Side chain changes in a minibinder against a Microcoleus pentapeptide repeat protein

The target, a pentapeptide repeat-containing protein from an unclassified Microcoleus, or possibly one domain of it: MNEEEEEEEEEEEEKREAEWMRICNSRKRLWFEEVLRRYDAGERDFSLIKVNLTGDQCKDGYFSGVNLSGANFRESDLQRLVFYGQGINFSGADLSDLDLAYAHFEDADSSGANLSGACLWRANFRRADLTGANFSRSDLQETGFHLTNLSRCKF

The starting binder, 68 residues long: MSFDTPDDKEERRNFKNIKPNLQNGEMSEEEIIKLLKILKKNGEDEAVRILIEELGEELDPEEVKKFL

Modelled complex:
């Protein structure tokens, strides 16, 4: 690669970093209980949010059984710990391009979920329903799929 | 009769629709091969074995040999 091509690559990286910073700075901060309250009230668009948790809410299983089916989380930051609950319902949710490394989806209903482009490194889907889920471009390295339903999944 | 463990029986139930999905075009051979590669790389050897058994002869035998 010559010097001109290297400069163009650096300029492209700088543009991507600036765009990422702009997205991060535009996120609204919401406590997860507020997300749940709004969901129960019928809201489904939770794009561009950053979820706040208390220390007690970061404990394993705290969010067990939470229903967020059909919710749109595009360009949000859900913090990995919000996914520690077992039996979470994300069916039909948009979780694309999210950092979900180490997330716990055991026994989750994630059928039809859009997980395209997500980082799922060391995420755990043991016994989850992933029927029809979209994993295109996602990072599935070390992802746990023991006893999962993967019918009609896209990779 | 069946020598499947309880986990093996559950895995078969989870994979039972993949063969019909391939036959009806809802899941391509390429996607099934990618799934096998992911399961194998992640150490899910029993899932790989059971998926191959559930698919029968629907896949190219040369591709299947790579996972056995």
């Amino acid at each position: 690669m010559n010097e001109e091509e290297e400069e163009e690559e650096e300029e492209e990286e700088e543009k991507r970093e600036a765009e990422w910073m702009r997205i991060c700075n535009s996120r609204k901060r919401l406590w997860f209980e507020e997300v749940l309250r709004r969901y129960d009230a019928g809201e489904r668009d939770f794009s561009l949010i950053k979820v706040n948790l208390t220390g007690d809410q970061c404990k394993d299983g705290y969010f067990s059984g939470v229903n967020l089916s059909g919710a749109n989380f595009r360009e949000s930051d859900l913090q990995r710990l919000v996914f520690y609950g077992q039996g979470i319902n994300f069916s039909g949710a948009d979780l694309s391009d999210l950092d979900l490394a180490y997330a716990h989806f055991e026994d989750a209903d994630s059928s039809g979920a859009n997980l395209s482009g997500a980082c799922l490194w060391r995420a755990n889907f043991r016994r989850a329903d992933l029927t029809g889920a979209n994993f295109s471009r996602s990072d599935l390295q070390e992802t746990g799929f023991h006893l999962t339903n993967l019918s009609r999944c896209k990779f | 009769m069946s020598f499947d463990t309880p986990d093996d029986k559950e895995e078969r139930r989870n994979f039972k629709n993949i063969k019909p999905n391939l036959q009806n075009g809802e899941m391509s051979e390429e996607e099934i091969i990618k799934l096998l590669k992911i399961l194998k790389k992640n150490g899910e050897d029993e899932a790989v074995r059971i998926l191959i058994e559930e698919l029968g002869e629907e896949l190219d035998p040369e591709e299947v040999k790579k996972f056995l």

The site lies in loops near the end of the target chain. The binder's first helix runs past target L147 to R152, a connecting loop also touches R152, and the second helix covers target L140, E142, T143, F145, L150, K154 and F155. All structures and outcomes here are computed, not measured in an assay. Mutations are always in the binder, and each round builds on the current lead, initially the starting design.

Round 1 is N42L, after which the binder is predicted to hold the target far more loosely than the lead does. N42, on the second helix, hydrogen bonds to the backbone of target L140, E142 and T143. Leucine is similar in size but cannot make those bonds, which probably explains why no reliable bound structure emerges.

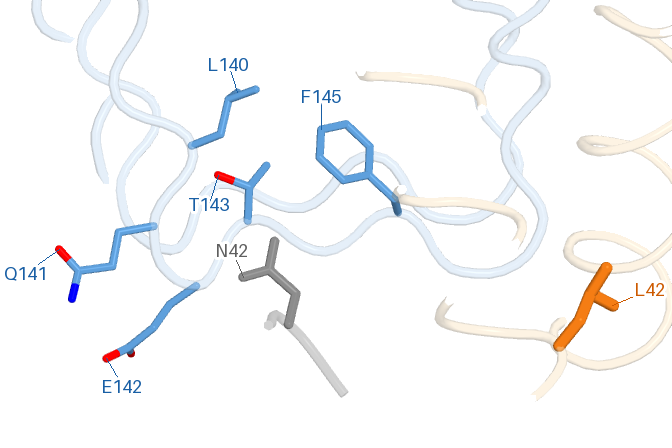
N42L overlaid on the earlier pose near target L140 to T143 and F145, with the old side chain gray, the new one orange and target residues blue. Each close-up shows one of several predicted models, with close polar atoms joined by dashes; the discussion ignores those that don't recur across predictions.

Round 2 puts L35Y on the binder, and predicted binding falls steeply. L35, also on the second helix, nestles against target L150 and F155. The tyrosine variant finds no convincing placement, perhaps because this greasy spot depends on leucine's particular shape.

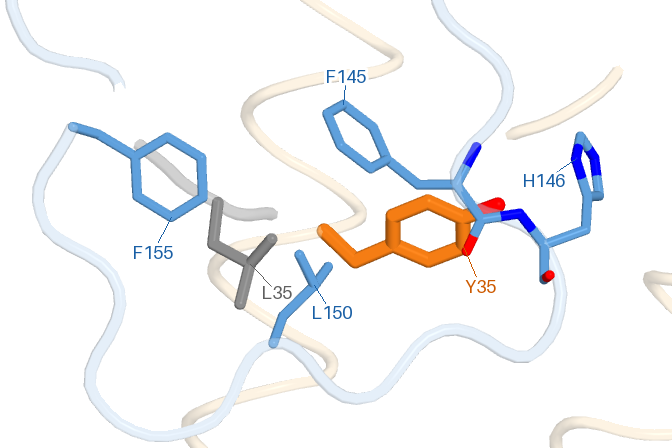
L35Y with target F145, H146, L150 and F155.

Round 3 combines E10L and L35E, giving a much weaker binder in the model. In the lead, E10 on the first helix rests against target L147. A charge at 35, facing target L150 and F155, is the obvious suspect, but with both mutations present and no trustworthy pose, the blame cannot be assigned.

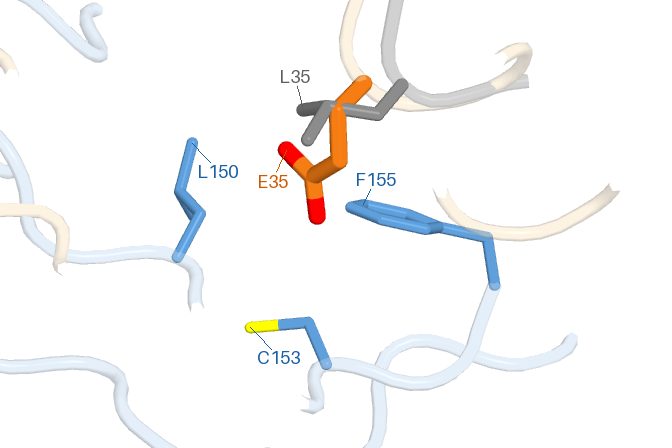
L35E overlaid on the earlier pose, with target L150, C153 and F155.

After E10Y in round 4, the modelled hold is looser than the lead's. The tyrosine makes no lasting contact where glutamate touched target L147. Binder D7 also slips off L147 and binder E11 loses its hydrogen bond to that residue's backbone, although binder N14 now touches it. The ring seems to unsettle this stretch of helix.

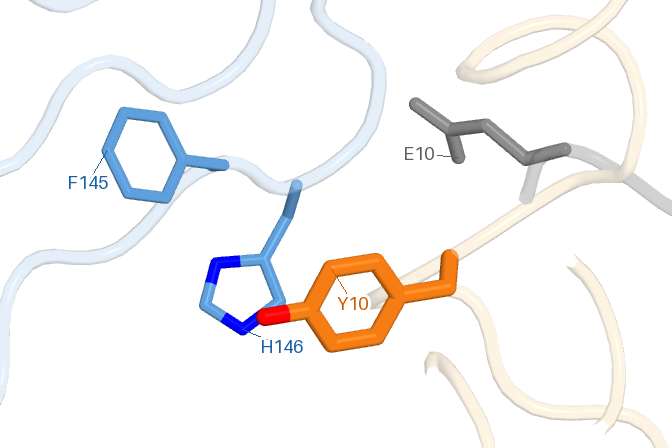
E10Y with target F145 and H146, the old binder overlaid on the new pose.

Round 5 tries M27Y with L35I, and computed binding drops sharply. Loop residue M27 lies against target R152 in the lead. The pair swaps a flexible chain for a ring at 27 and moves the branch point closer to the backbone at 35. Either could spoil the fit, and the complex is too uncertain to say which.

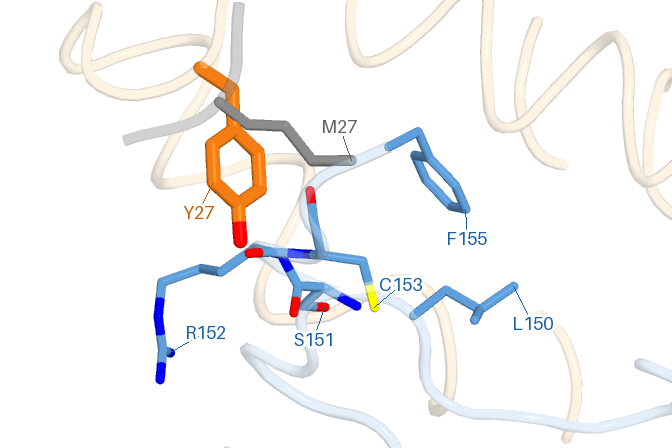
M27Y overlaid on the earlier pose, with target L150 to C153 and F155.

The round 6 variant, M27W alone, is predicted to be a far weaker binder, with no dependable pose. Aromatic rings often stack well on arginine, but the space beside target R152 may need methionine's slim, bendable chain. That would also fit the tyrosine result.

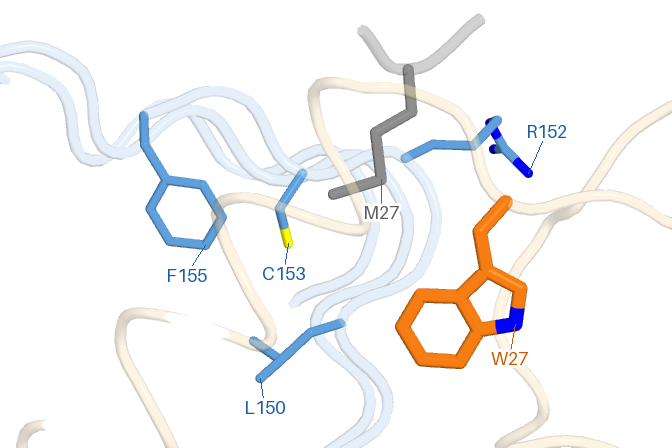
M27W overlaid on the earlier pose, with target L150, R152, C153 and F155.

After E44S in round 7, the binder is expected to hold on about as tightly as the lead. E44, in the loop after the second helix, only grazes target F145 and H146, and serine makes no consistent contact. Apparently there was little to lose. The starting design remains the lead.

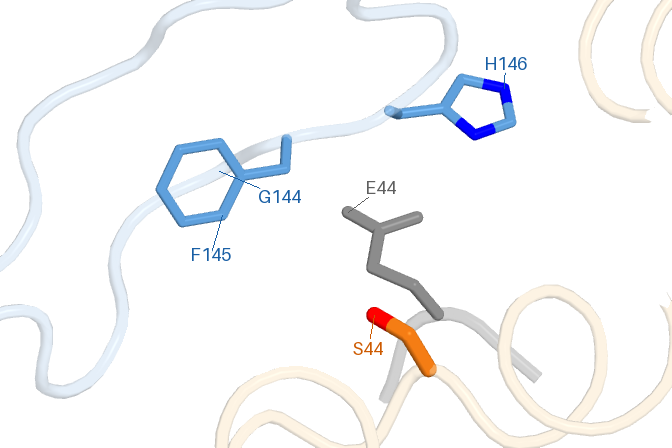
E44S with target G144, F145 and H146.

Round 8 brings N42D, and predicted binding is far down, without a credible bound arrangement. Aspartate keeps asparagine's shape but cannot donate hydrogen bonds, and it brings a negative charge near target E142. The amide's ability to donate to backbone carbonyls probably matters here.

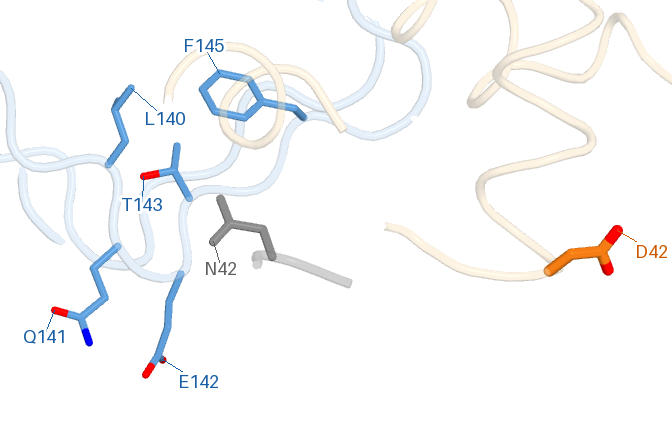
N42D overlaid on the earlier pose, with target L140 to T143 and F145.

The L35P variant of round 9 models as a much weaker binder and has no well-defined position on the target. Proline lacks leucine's reach toward target L150 and F155, and it tends to kink helices. With both tyrosine and proline faring badly, this position appears to want more than generic hydrophobicity.

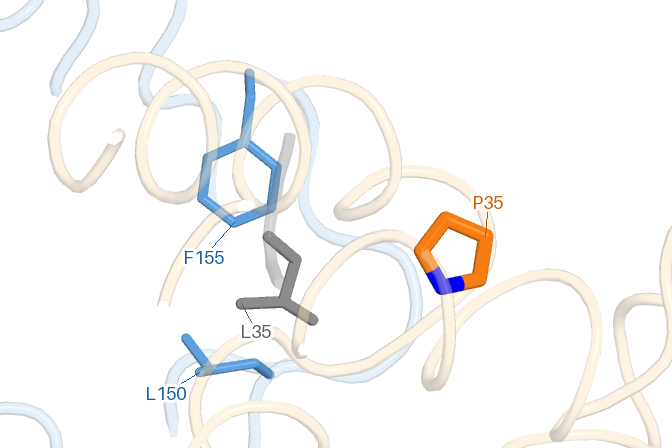
L35P overlaid on the earlier pose, with target L150 and F155.

After E31D in round 10, the predicted hold is tighter than the lead's. E31, on the second helix, leans on target K154, whereas aspartate hydrogen bonds to the backbone of target F155. The charge is unchanged, so the shorter chain probably places its carboxylate better. This variant becomes the current lead.

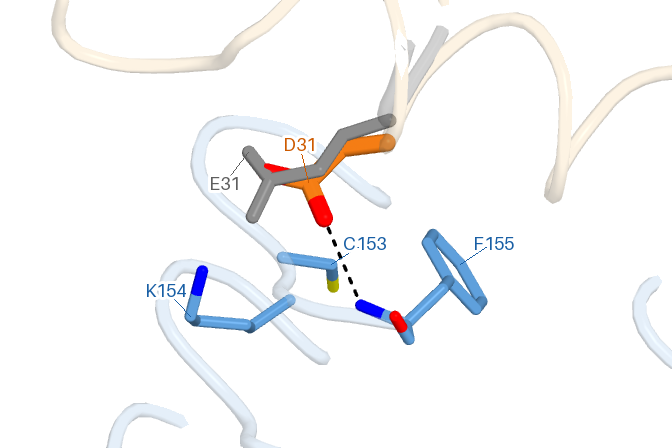
E31D with target C153, K154 and F155.

Round 11 adds K34D, and modelled binding goes down a long way, with no settled pose. Binder K34 lies along target F155 and hydrogen bonds to its backbone. Aspartate has neither the long carbon chain nor the donating amine, and it puts another negative charge one helical turn from binder D31. Any of these could hurt.

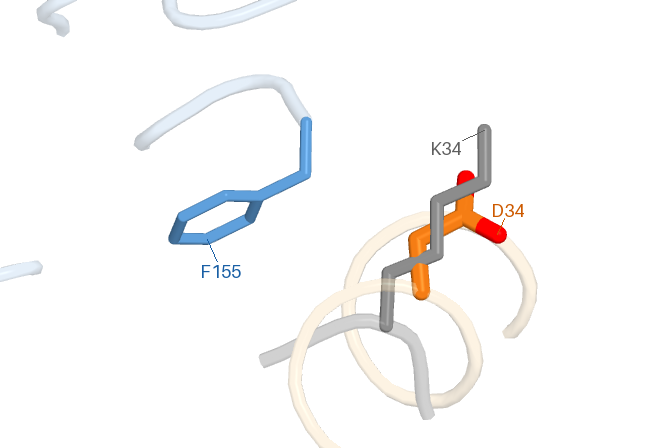
K34D with target F155.

Round 12 builds I38W and N42Y into the lead, yielding a far weaker predicted binder that cannot be placed reliably. I38, on the second helix, sits against target L140, F145 and F155. Tryptophan may crowd that cluster while tyrosine removes the amide at 42, but their effects cannot be separated.

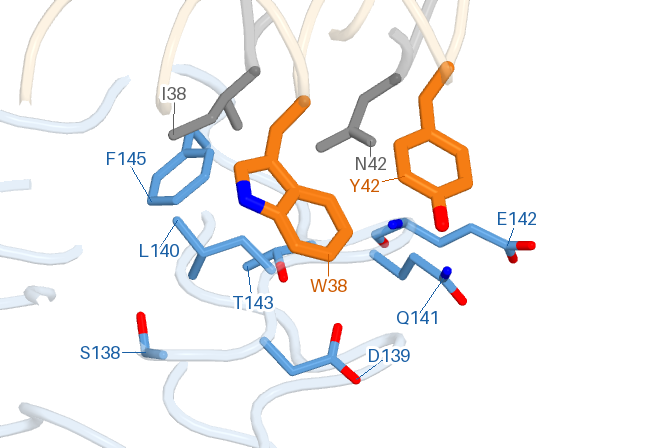
I38W and N42Y with target S138 to T143 and F145.

After E26W and D31M in round 13, the computed hold is much looser and the bound structure is unclear. Loop residue E26 lies against target R152, and D31 bonds to the target F155 backbone. Both acids leave a region bearing target R152 and K154, so lost polar pairing is plausible, though neither mutation is tested alone.

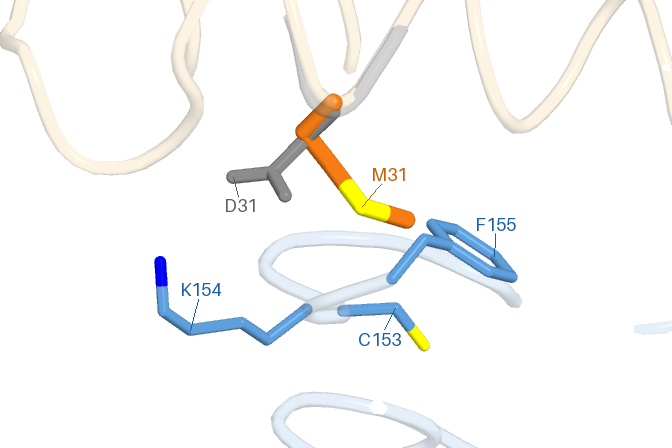
D31M overlaid on the earlier pose, with target C153, K154 and F155.

Round 14 pairs N21D with E44M, and predicted binding is up. On the first helix, N21 hydrogen bonds to the backbone of target R152 in the lead, while aspartate rests against that arginine and offers an opposite charge. Methionine at 44 settles onto target F145 and H146, where glutamate only brushed H146. Either or both could supply the gain, and both carry into the new lead.

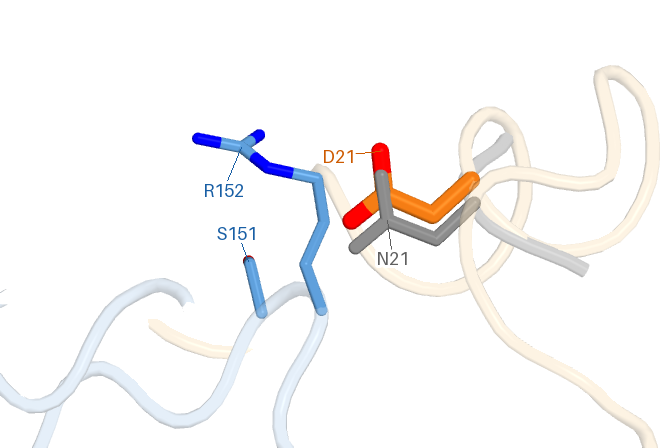
N21D with target S151 and R152.

The N14L variant of round 15 is the stronger binder in the model. N14, on the first helix, hydrogen bonds to the backbone of target L147 and touches T148 and N149. Leucine gives up the bond but packs against L147 as well as those neighbors. The added nonpolar contact seems to outweigh the loss, unlike the same swap at 42. L14 joins the lead.

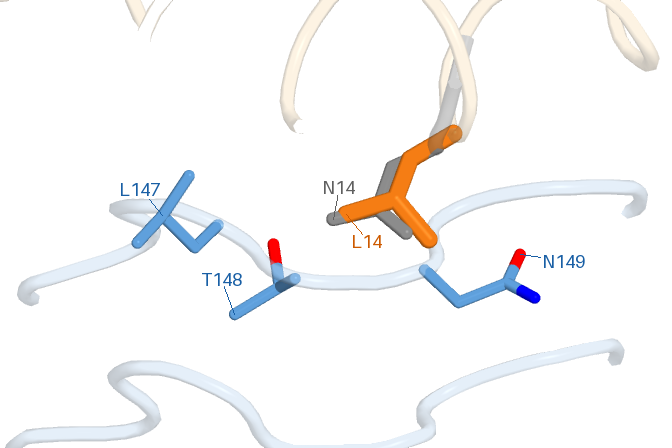
N14L with target L147, T148 and N149.

After F15L and N42E in round 16, the binder is predicted to hold more loosely than the lead. Binder F15 only skims target L150, and leucine there has no stable contact. Glutamate at 42 keeps its packing and backbone bond with target E142 but loses the bonds to L140 and T143, while binder D21 picks up target S151. The thinner bonding at 42 is a likely cause, although F15L may contribute. Neither is kept.

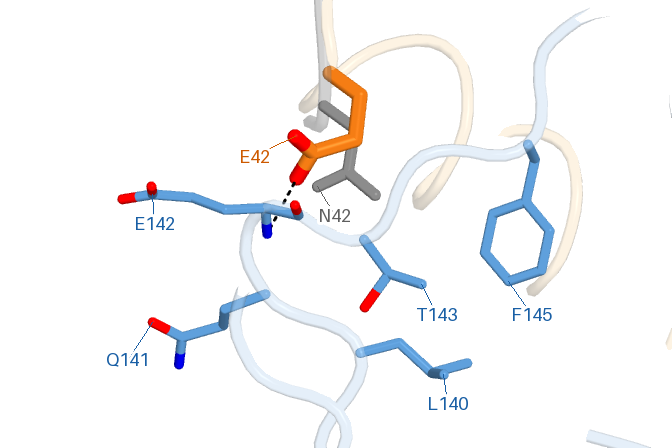
N42E with target L140 to T143 and F145.

The best design overall comes from round 15. It carries N14L, N21D, E31D and E44M, and is predicted to bind far better than the start: MSFDTPDDKEERRLFKNIKPDLQNGEMSEEDIIKLLKILKKNGMDEAVRILIEELGEELDPEEVKKFL

Its modelled interface is well defined. In this structure binder D7 forms a salt bridge with target R126, binder D21 both touches target R152 and bonds to its backbone, and binder D31 contacts K154 while bonding to F155.

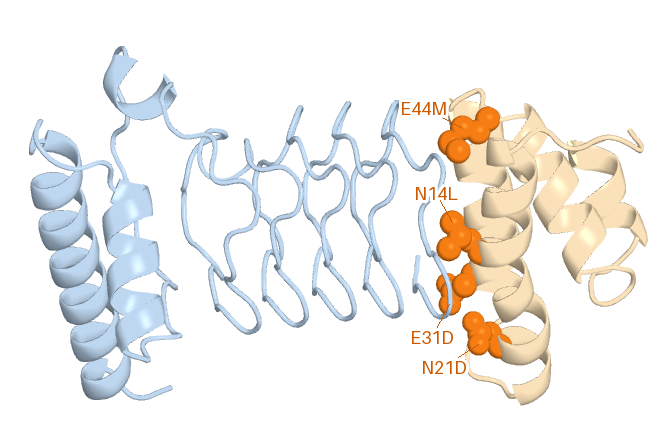
The final complex, with the target pale blue, the binder pale orange and side chains that differ from the start as orange spheres.

So what does this target want? The predictions favor a second helix with L35 and I38 against the hydrophobic surface of target L140, F145, L150 and F155, flanked by well-placed polar groups: asparagine at 42 for the loop backbone, and aspartate at 31 and lysine at 34 for the backbone of F155. On the first helix, they favor leucine at 14 and keeping D7, E10 and E11 around target L147. Near target R152 they favor methionine at 27, with acids at 21 and 26, and beside target F145 and H146, methionine at 44. Support for 21, 26, 38 and 44 is less direct, since it rests on paired mutations.

The same predictions argue against replacing N42 or L35, reversing the charge at 34, or forcing in large rings. Every variant that introduces tyrosine or tryptophan is predicted to bind worse, while the computed gains come from small or medium side chains fitted to their immediate neighbors.